Mutating a nanobody against a Bacillales hydrogenase maturation protease

Target protease: MKILVLGLGNRLMKDDGIGVELVEALLNEKYMDKEIEYAVGETDLNYCLDVIENRQYIIVIDAVMMGKQPGEASVLPLSELVRSKPGLSMHHLHFLDLLHQFGERKQGMLIGIEPFELDFHLGLSKGLKEQFKRILNDVMSILNQYKSN

Starting nanobody: DVQLVESGGGLVQPGGSLRLSCAASGRTSSINLMGWFRQAPGKAREFVVAILRTGITVDAVSLEGRFTISRDNAKNTVYLQINSLRPEDTAVYYCASAEKLLFEFVRGTNPSDYWGQGTLVTVSS

The two are predicted to dock like this:
Amino acid sequence: MKILVLGLGNRLMKDDGIGVELVEALLNEKYMDKEIEYAVGETDLNYCLDVIENRQYIIVIDAVMMGKQPGEASVLPLSELVRSKPGLSMHHLHFLDLLHQFGERKQGMLIGIEPFELDFHLGLSKGLKEQFKRILNDVMSILNQYKSN
Amino acid sequence: DVQLVESGGGLVQPGGSLRLSCAASGRTSSINLMGWFRQAPGKAREFVVAILRTGITVDAVSLEGRFTISRDNAKNTVYLQINSLRPEDTAVYYCASAEKLLFEFVRGTNPSDYWGQGTLVTVSS
């Protein structure tokens, strides 16, 4: 089973870049696994569609507003996001709709991180930077649950 | 092997609340995922919510926050708090557990996962 982990978000909107920063950190940490491949998608819809086209197992990492404490992780089946509450990042709605168009042959989850701040500024907020290592460890713990071992 | 026993089902009026429990026994050290599914009359079984041993939850957001899972690792027990019950929540609620393979767990398709017998929740109209 080969899983694609795709980091989404806009680095120019503070914590909206968390998915990108986490996937880049996973790549730099040499988190080696035969079952997991990483891609940095940012906000490039066409690139993201290209990398997911022939994949059956997709995990998206991104910012999400679920009303939890900043820095908390949530895991959401992608099939459920069409029915999600207002508060999810708006730039991902079209991508998620397109992901569902590939039908039952794709299985997907979102690992969403609650933001502290979403404003125009390059880089993560101070609050999310301070918690980054813990968040990365939470993400790695979640990713370990998808492996066959 | 793992054994799962649900309890707490019953008859409730619309707008009421229920708390379901699922106690695990046997080889419980291998359990990393526990969660709830439900099956309404004439419908397919559907995923409700799950929780990892770490406390991180896997949510079906379509349930509008009315369903809250919690876990007591010392007792190997998970709880499902269901609030603001509606007639469409009437179903048999099943507890399930797994070591890994979260994609298969959420779809209910891994034959190696363990399941309870289910507990009936009836919401009177």

The site on the target took in a helix (D138, S141, I142, N144, Q145, Y146), the tail that follows it (K147 to N149), and neighboring strands that include I3, Y57 to I59, V75 to P77 and Q107 to M109. Residues are numbered sequentially along each chain, without an antibody numbering scheme. All structures and binding outcomes here were computed, not measured. Every mutation was made in the nanobody, on the best design so far, and was judged against that design.

Round 1 tested L52D in CDR2, where the leucine rested against Q145 of the target helix. In the presence of L52D, predicted binding appeared greatly diminished. No reliable pose emerged, so there were no new contacts to read. Aspartate is shorter and charged, and partly burying it against the helix may have been costly.

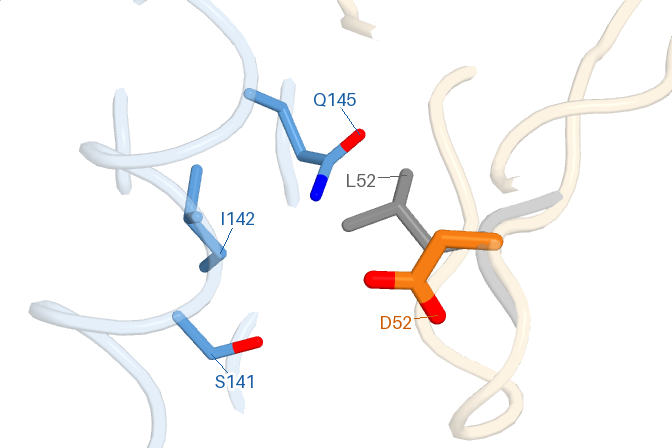
L52D laid onto the earlier pose near target S141, I142 and Q145, with the old side chain gray, the new one orange and target residues blue. Each close-up shows one of several predicted models, with close polar atoms joined by dashes; the discussion ignores those that don't recur across predictions.

Round 2 tried L52S, replacing the same leucine beside target Q145 with a small, neutral, polar residue. The verdict was sharply reduced binding in the prediction, again without a trustworthy pose. Since serine carries no charge, the loss of leucine's nonpolar bulk was the simpler explanation for both results.

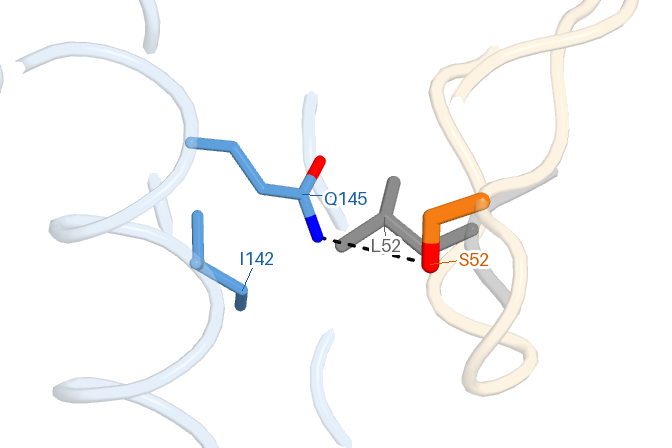
L52S with target I142 and Q145.

Round 3 combined K100T/F103G in CDR3. K100 had touched target N149, while F103 sat among target I3, Y57, I59, Q107, G108, M109 and Y146. The binding outlook was likely very negative, and the complex could not be placed with confidence. Glycine would leave that largely hydrophobic pocket empty, a plausible cause, although the two mutations could not be separated.

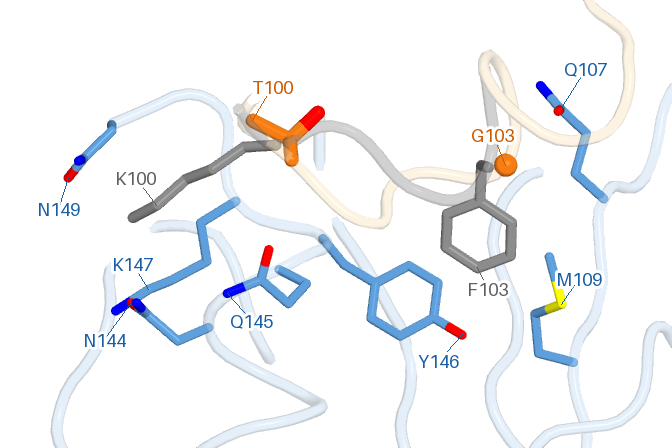
K100T/F103G laid onto the earlier pose, with target Q107, M109, Y146 and N149 among the residues drawn.

Round 4 paired L101F/F103V. L101 had made a backbone-to-backbone hydrogen bond with target Q145 and leaned on S148, and F103 had occupied the pocket by target Y57, M109 and Y146. With these mutations, modelled binding appeared much weaker, and the pose was uncertain. Valine is hydrophobic but probably too small to stand in for a ring, though L101F may also have contributed.

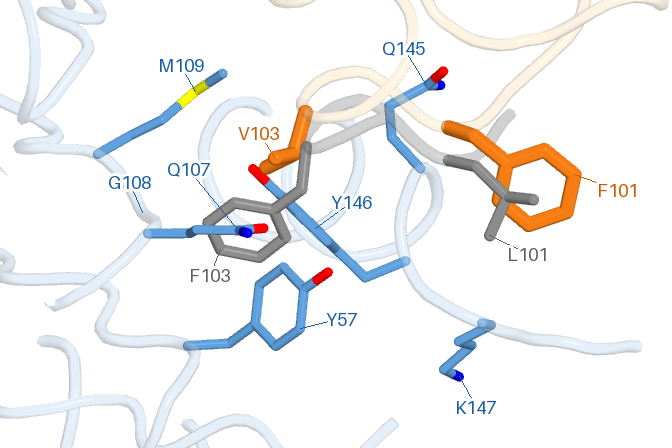
L101F/F103V with target Y57, M109, Q145 and Y146.

Round 5 returned to the leucine against target Q145 with L52P. The computed verdict was strongly reduced binding, with no dependable pose. Proline, like aspartate and serine, lacks leucine's reach, and its ring may also have strained the CDR2 backbone.

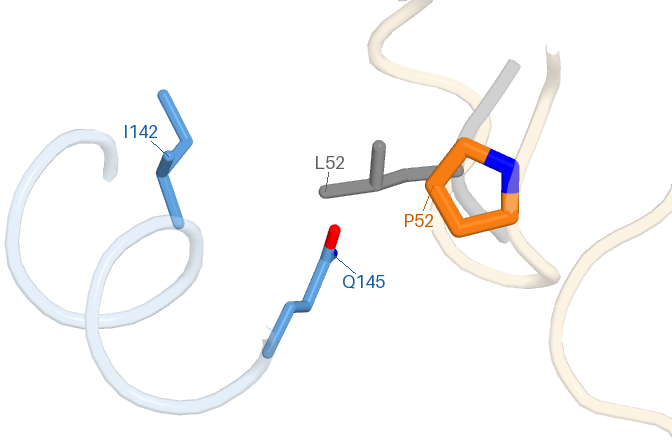
L52P with target I142 and Q145.

Round 6 made L101V/L102E. Both leucines had hydrogen-bonded through their backbones to that of target Q145, with L101 touching target S148 and L102 touching Y146. The outlook for binding was likely negative, and no convincing pose was found. Glutamate may have been a poor partner for the tyrosine ring, or the branched valine may have disturbed the backbone bonds.

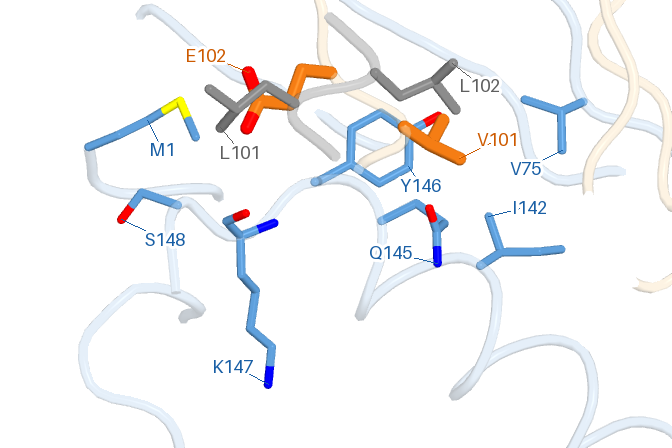
L101V/L102E laid onto the earlier pose near target I142, Q145, Y146 and S148.

Round 7 tested L52S/K100R, changing the residues that had met target Q145 and N149, respectively. In their presence, predicted binding appeared severely diminished, and the pose was unresolved. L52S had done as much alone, so the result said little about arginine except that it brought no rescue.

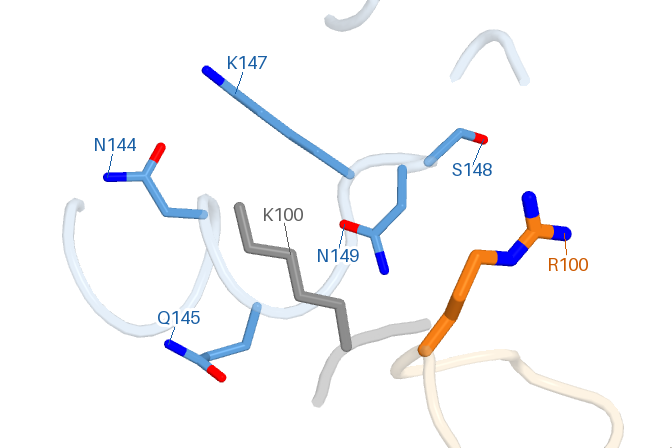
K100R with target N144, Q145, K147, S148 and N149.

Round 8 joined V58W/F103I. V58 in CDR2 had lain against target V75, and F103 in the pocket between the target's strands and Y146. The predicted verdict was heavily reduced binding, without a credible pose. Isoleucine could have failed to fill a space suited to a flat ring, tryptophan could have crowded the target strand, or both.

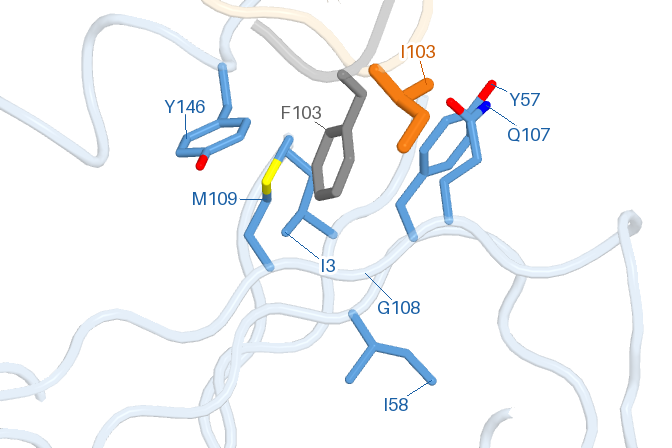
F103I laid onto the earlier pose among target I3, Y57, M109 and Y146.

Round 9 tried L101Y alone, at the residue that bonded to the backbone of target Q145 and touched S148. The binding outlook was likely neutral, and the mutation was not kept. Tyrosine preserved both interactions, suggesting that this position worked mainly through its backbone and had room for a ring. That made F103V the stronger suspect in round 4.

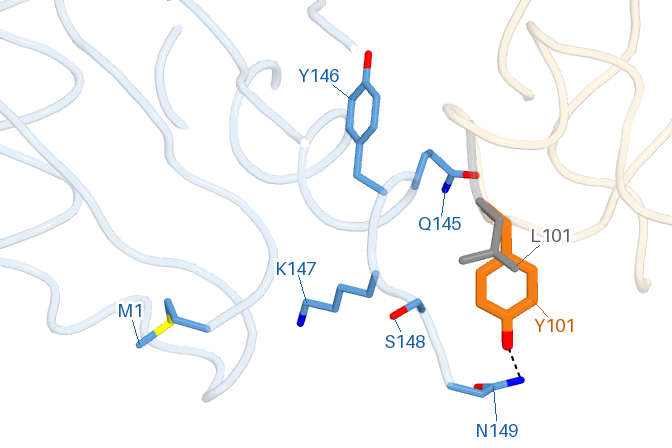
L101Y with target Q145, Y146, K147 and S148.

Round 10 tested I56L in CDR2, where isoleucine had nestled against D138 and I142 of the target helix. With I56L, computed binding appeared greatly diminished, and no reliable pose remained. The two residues are isomers, so shape was the likely issue: isoleucine branches nearer the backbone, which may have suited both the loop and the helix surface.

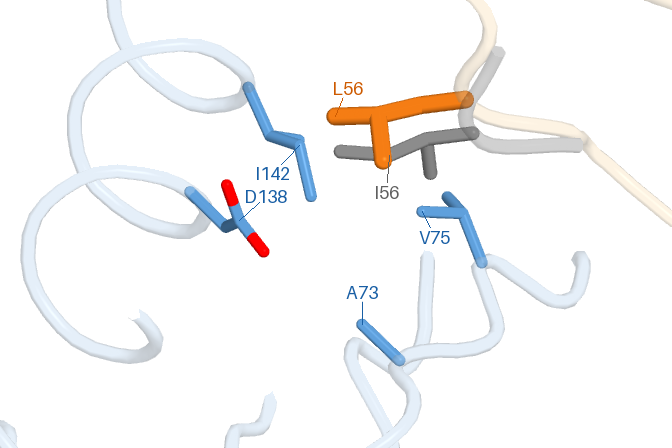
I56L with target A73, V75, D138 and I142.

Round 11 made F103Y, adding a hydroxyl to the ring enclosed by target I3, Y57, I59, Q107 to M109 and Y146. The verdict was a large drop in predicted binding, with the pose in doubt. The hydroxyl may have lacked room or a hydrogen-bond partner. Along with the earlier paired mutations, this pointed to a pocket closely fitted to phenylalanine.

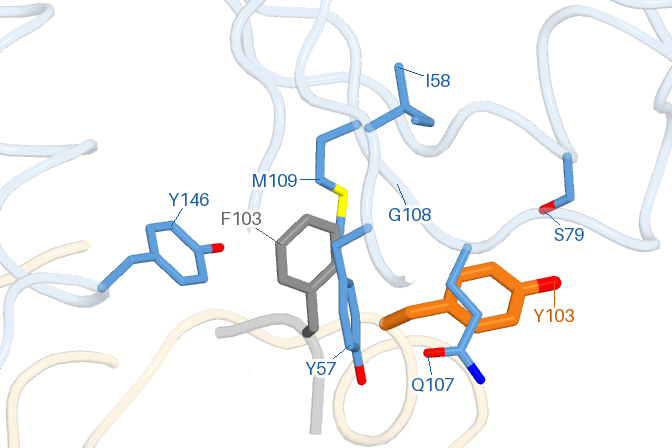
F103Y with target Y57, Q107, G108, M109 and Y146.

Round 12 tried D59G in CDR2, where the aspartate's backbone had hydrogen-bonded to that of target V75. The binding outlook was likely positive, and this became the best design so far. Glycine kept the same bond, so the contacts did not explain the gain. Shedding a charge or freeing the backbone may have eased its pairing with the target strand.

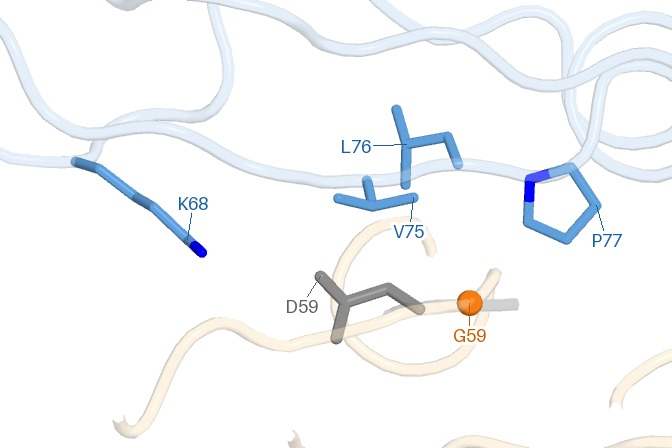
D59G with target K68, V75, L76 and P77.

Round 13 added N32D/V58I to the D59G design. N32 in CDR1 had only grazed target Q145, and V58 had rested on target V75. In the presence of the pair, modelled binding appeared diminished, and both were dropped. D32 gained a hydrogen bond and closer contact with target Q145, while I58 still met V75. The contacts did not account for the loss, though the cost of desolvating aspartate or fitting an extra methyl group might.

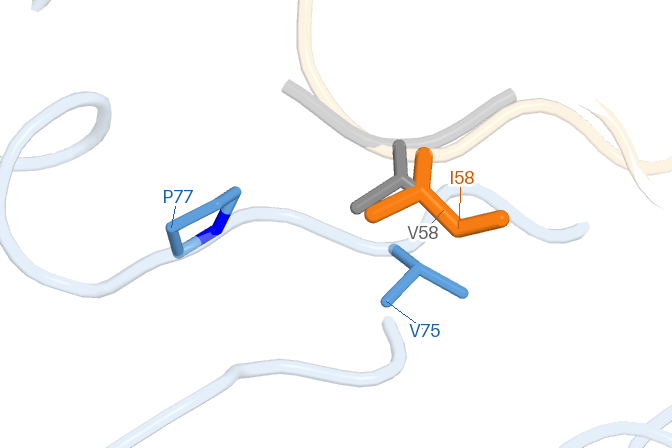
V58I with target V75 and P77.

Round 14 tested R107L/D113I in CDR3. The binder's R107 had lain against the target's Q107, and D113 had no lasting contact with the target. The computed verdict was improved binding, and both mutations joined D59G in the best design so far. L107 still touched target Q107, and I113 stayed clear of the interface. Elsewhere, binder L33 now met target Q145 and binder K100 met N144. The loop may have settled differently against the helix, but neither mutation could be credited alone.

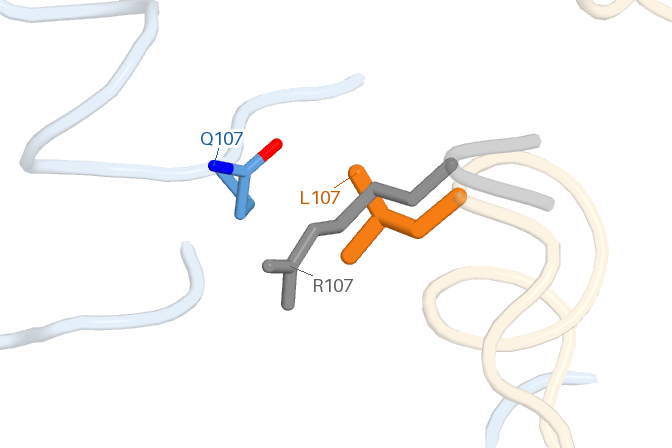
R107L with target Q107.

Round 15 made S112D, at a CDR3 position with no persistent target contact. The binding outlook was likely negative, so serine was retained. Aspartate made no steady contact either, leaving only indirect explanations such as altered loop shape or charge.

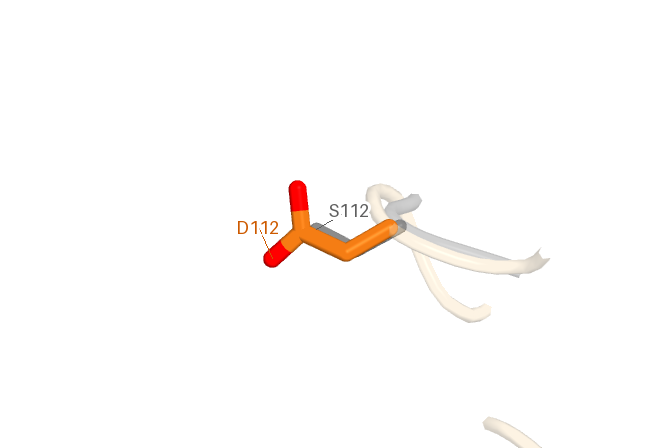
S112D, with no target residue close enough to be drawn.

Round 16 tried V58K at the valine lying against target V75. With V58K, predicted binding appeared greatly diminished, and no dependable pose was obtained. A long, charged side chain probably suited this nonpolar patch poorly. Every replacement tried here was larger than valine, so space may also have been limiting, although only lysine was tested alone.

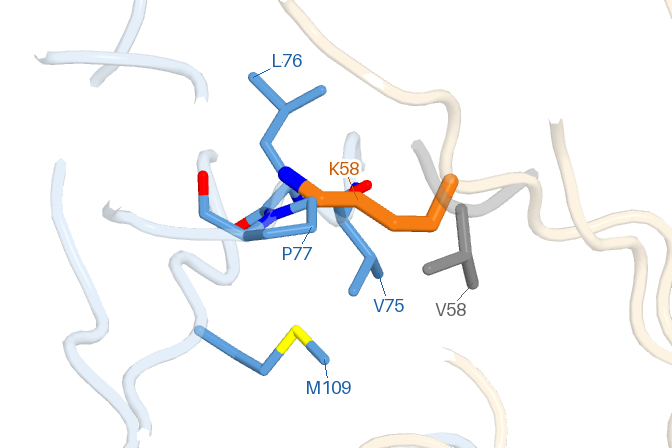
V58K laid onto the earlier pose near target V75, L76, P77 and M109.

The best design overall carried D59G/R107L/D113I. It was predicted to bind far better than the starting nanobody, with moderate confidence in the modelled interface.

Final nanobody: DVQLVESGGGLVQPGGSLRLSCAASGRTSSINLMGWFRQAPGKAREFVVAILRTGITVGAVSLEGRFTISRDNAKNTVYLQINSLRPEDTAVYYCASAEKLLFEFVLGTNPSIYWGQGTLVTVSS

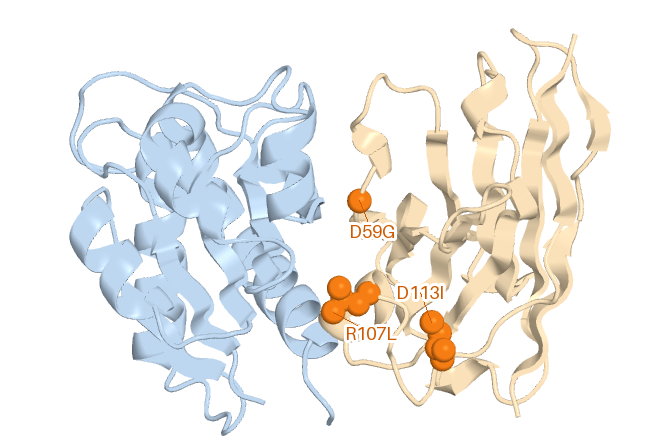
The final complex, with the target pale blue, the binder pale orange and the side chains that differ from the start as orange spheres.

The predictions favored an interface built on closely fitted nonpolar side chains and backbone hydrogen bonds. In CDR3, they favored phenylalanine at binder position 103, in the pocket formed by target I3, Y57, I59, Q107 to M109 and Y146. Binder positions 101 and 102 bonded to the backbone of target Q145, with leucine or tyrosine acceptable at 101 and leucine retained at 102 against target Y146. In CDR2, they favored L52 and I56 against the target helix, a compact V58 against target V75, and glycine at 59 bonding to that strand. Binder L107 and I113 were favored as a pair.

The predictions argued against shorter or polar residues at binder position 52, lysine at 58 and aspartate at 112, and even against near matches such as leucine at 56 or tyrosine at 103. Every design that introduced an acidic residue fared worse, though some carried a second mutation, and both steps that improved predicted binding removed an aspartate.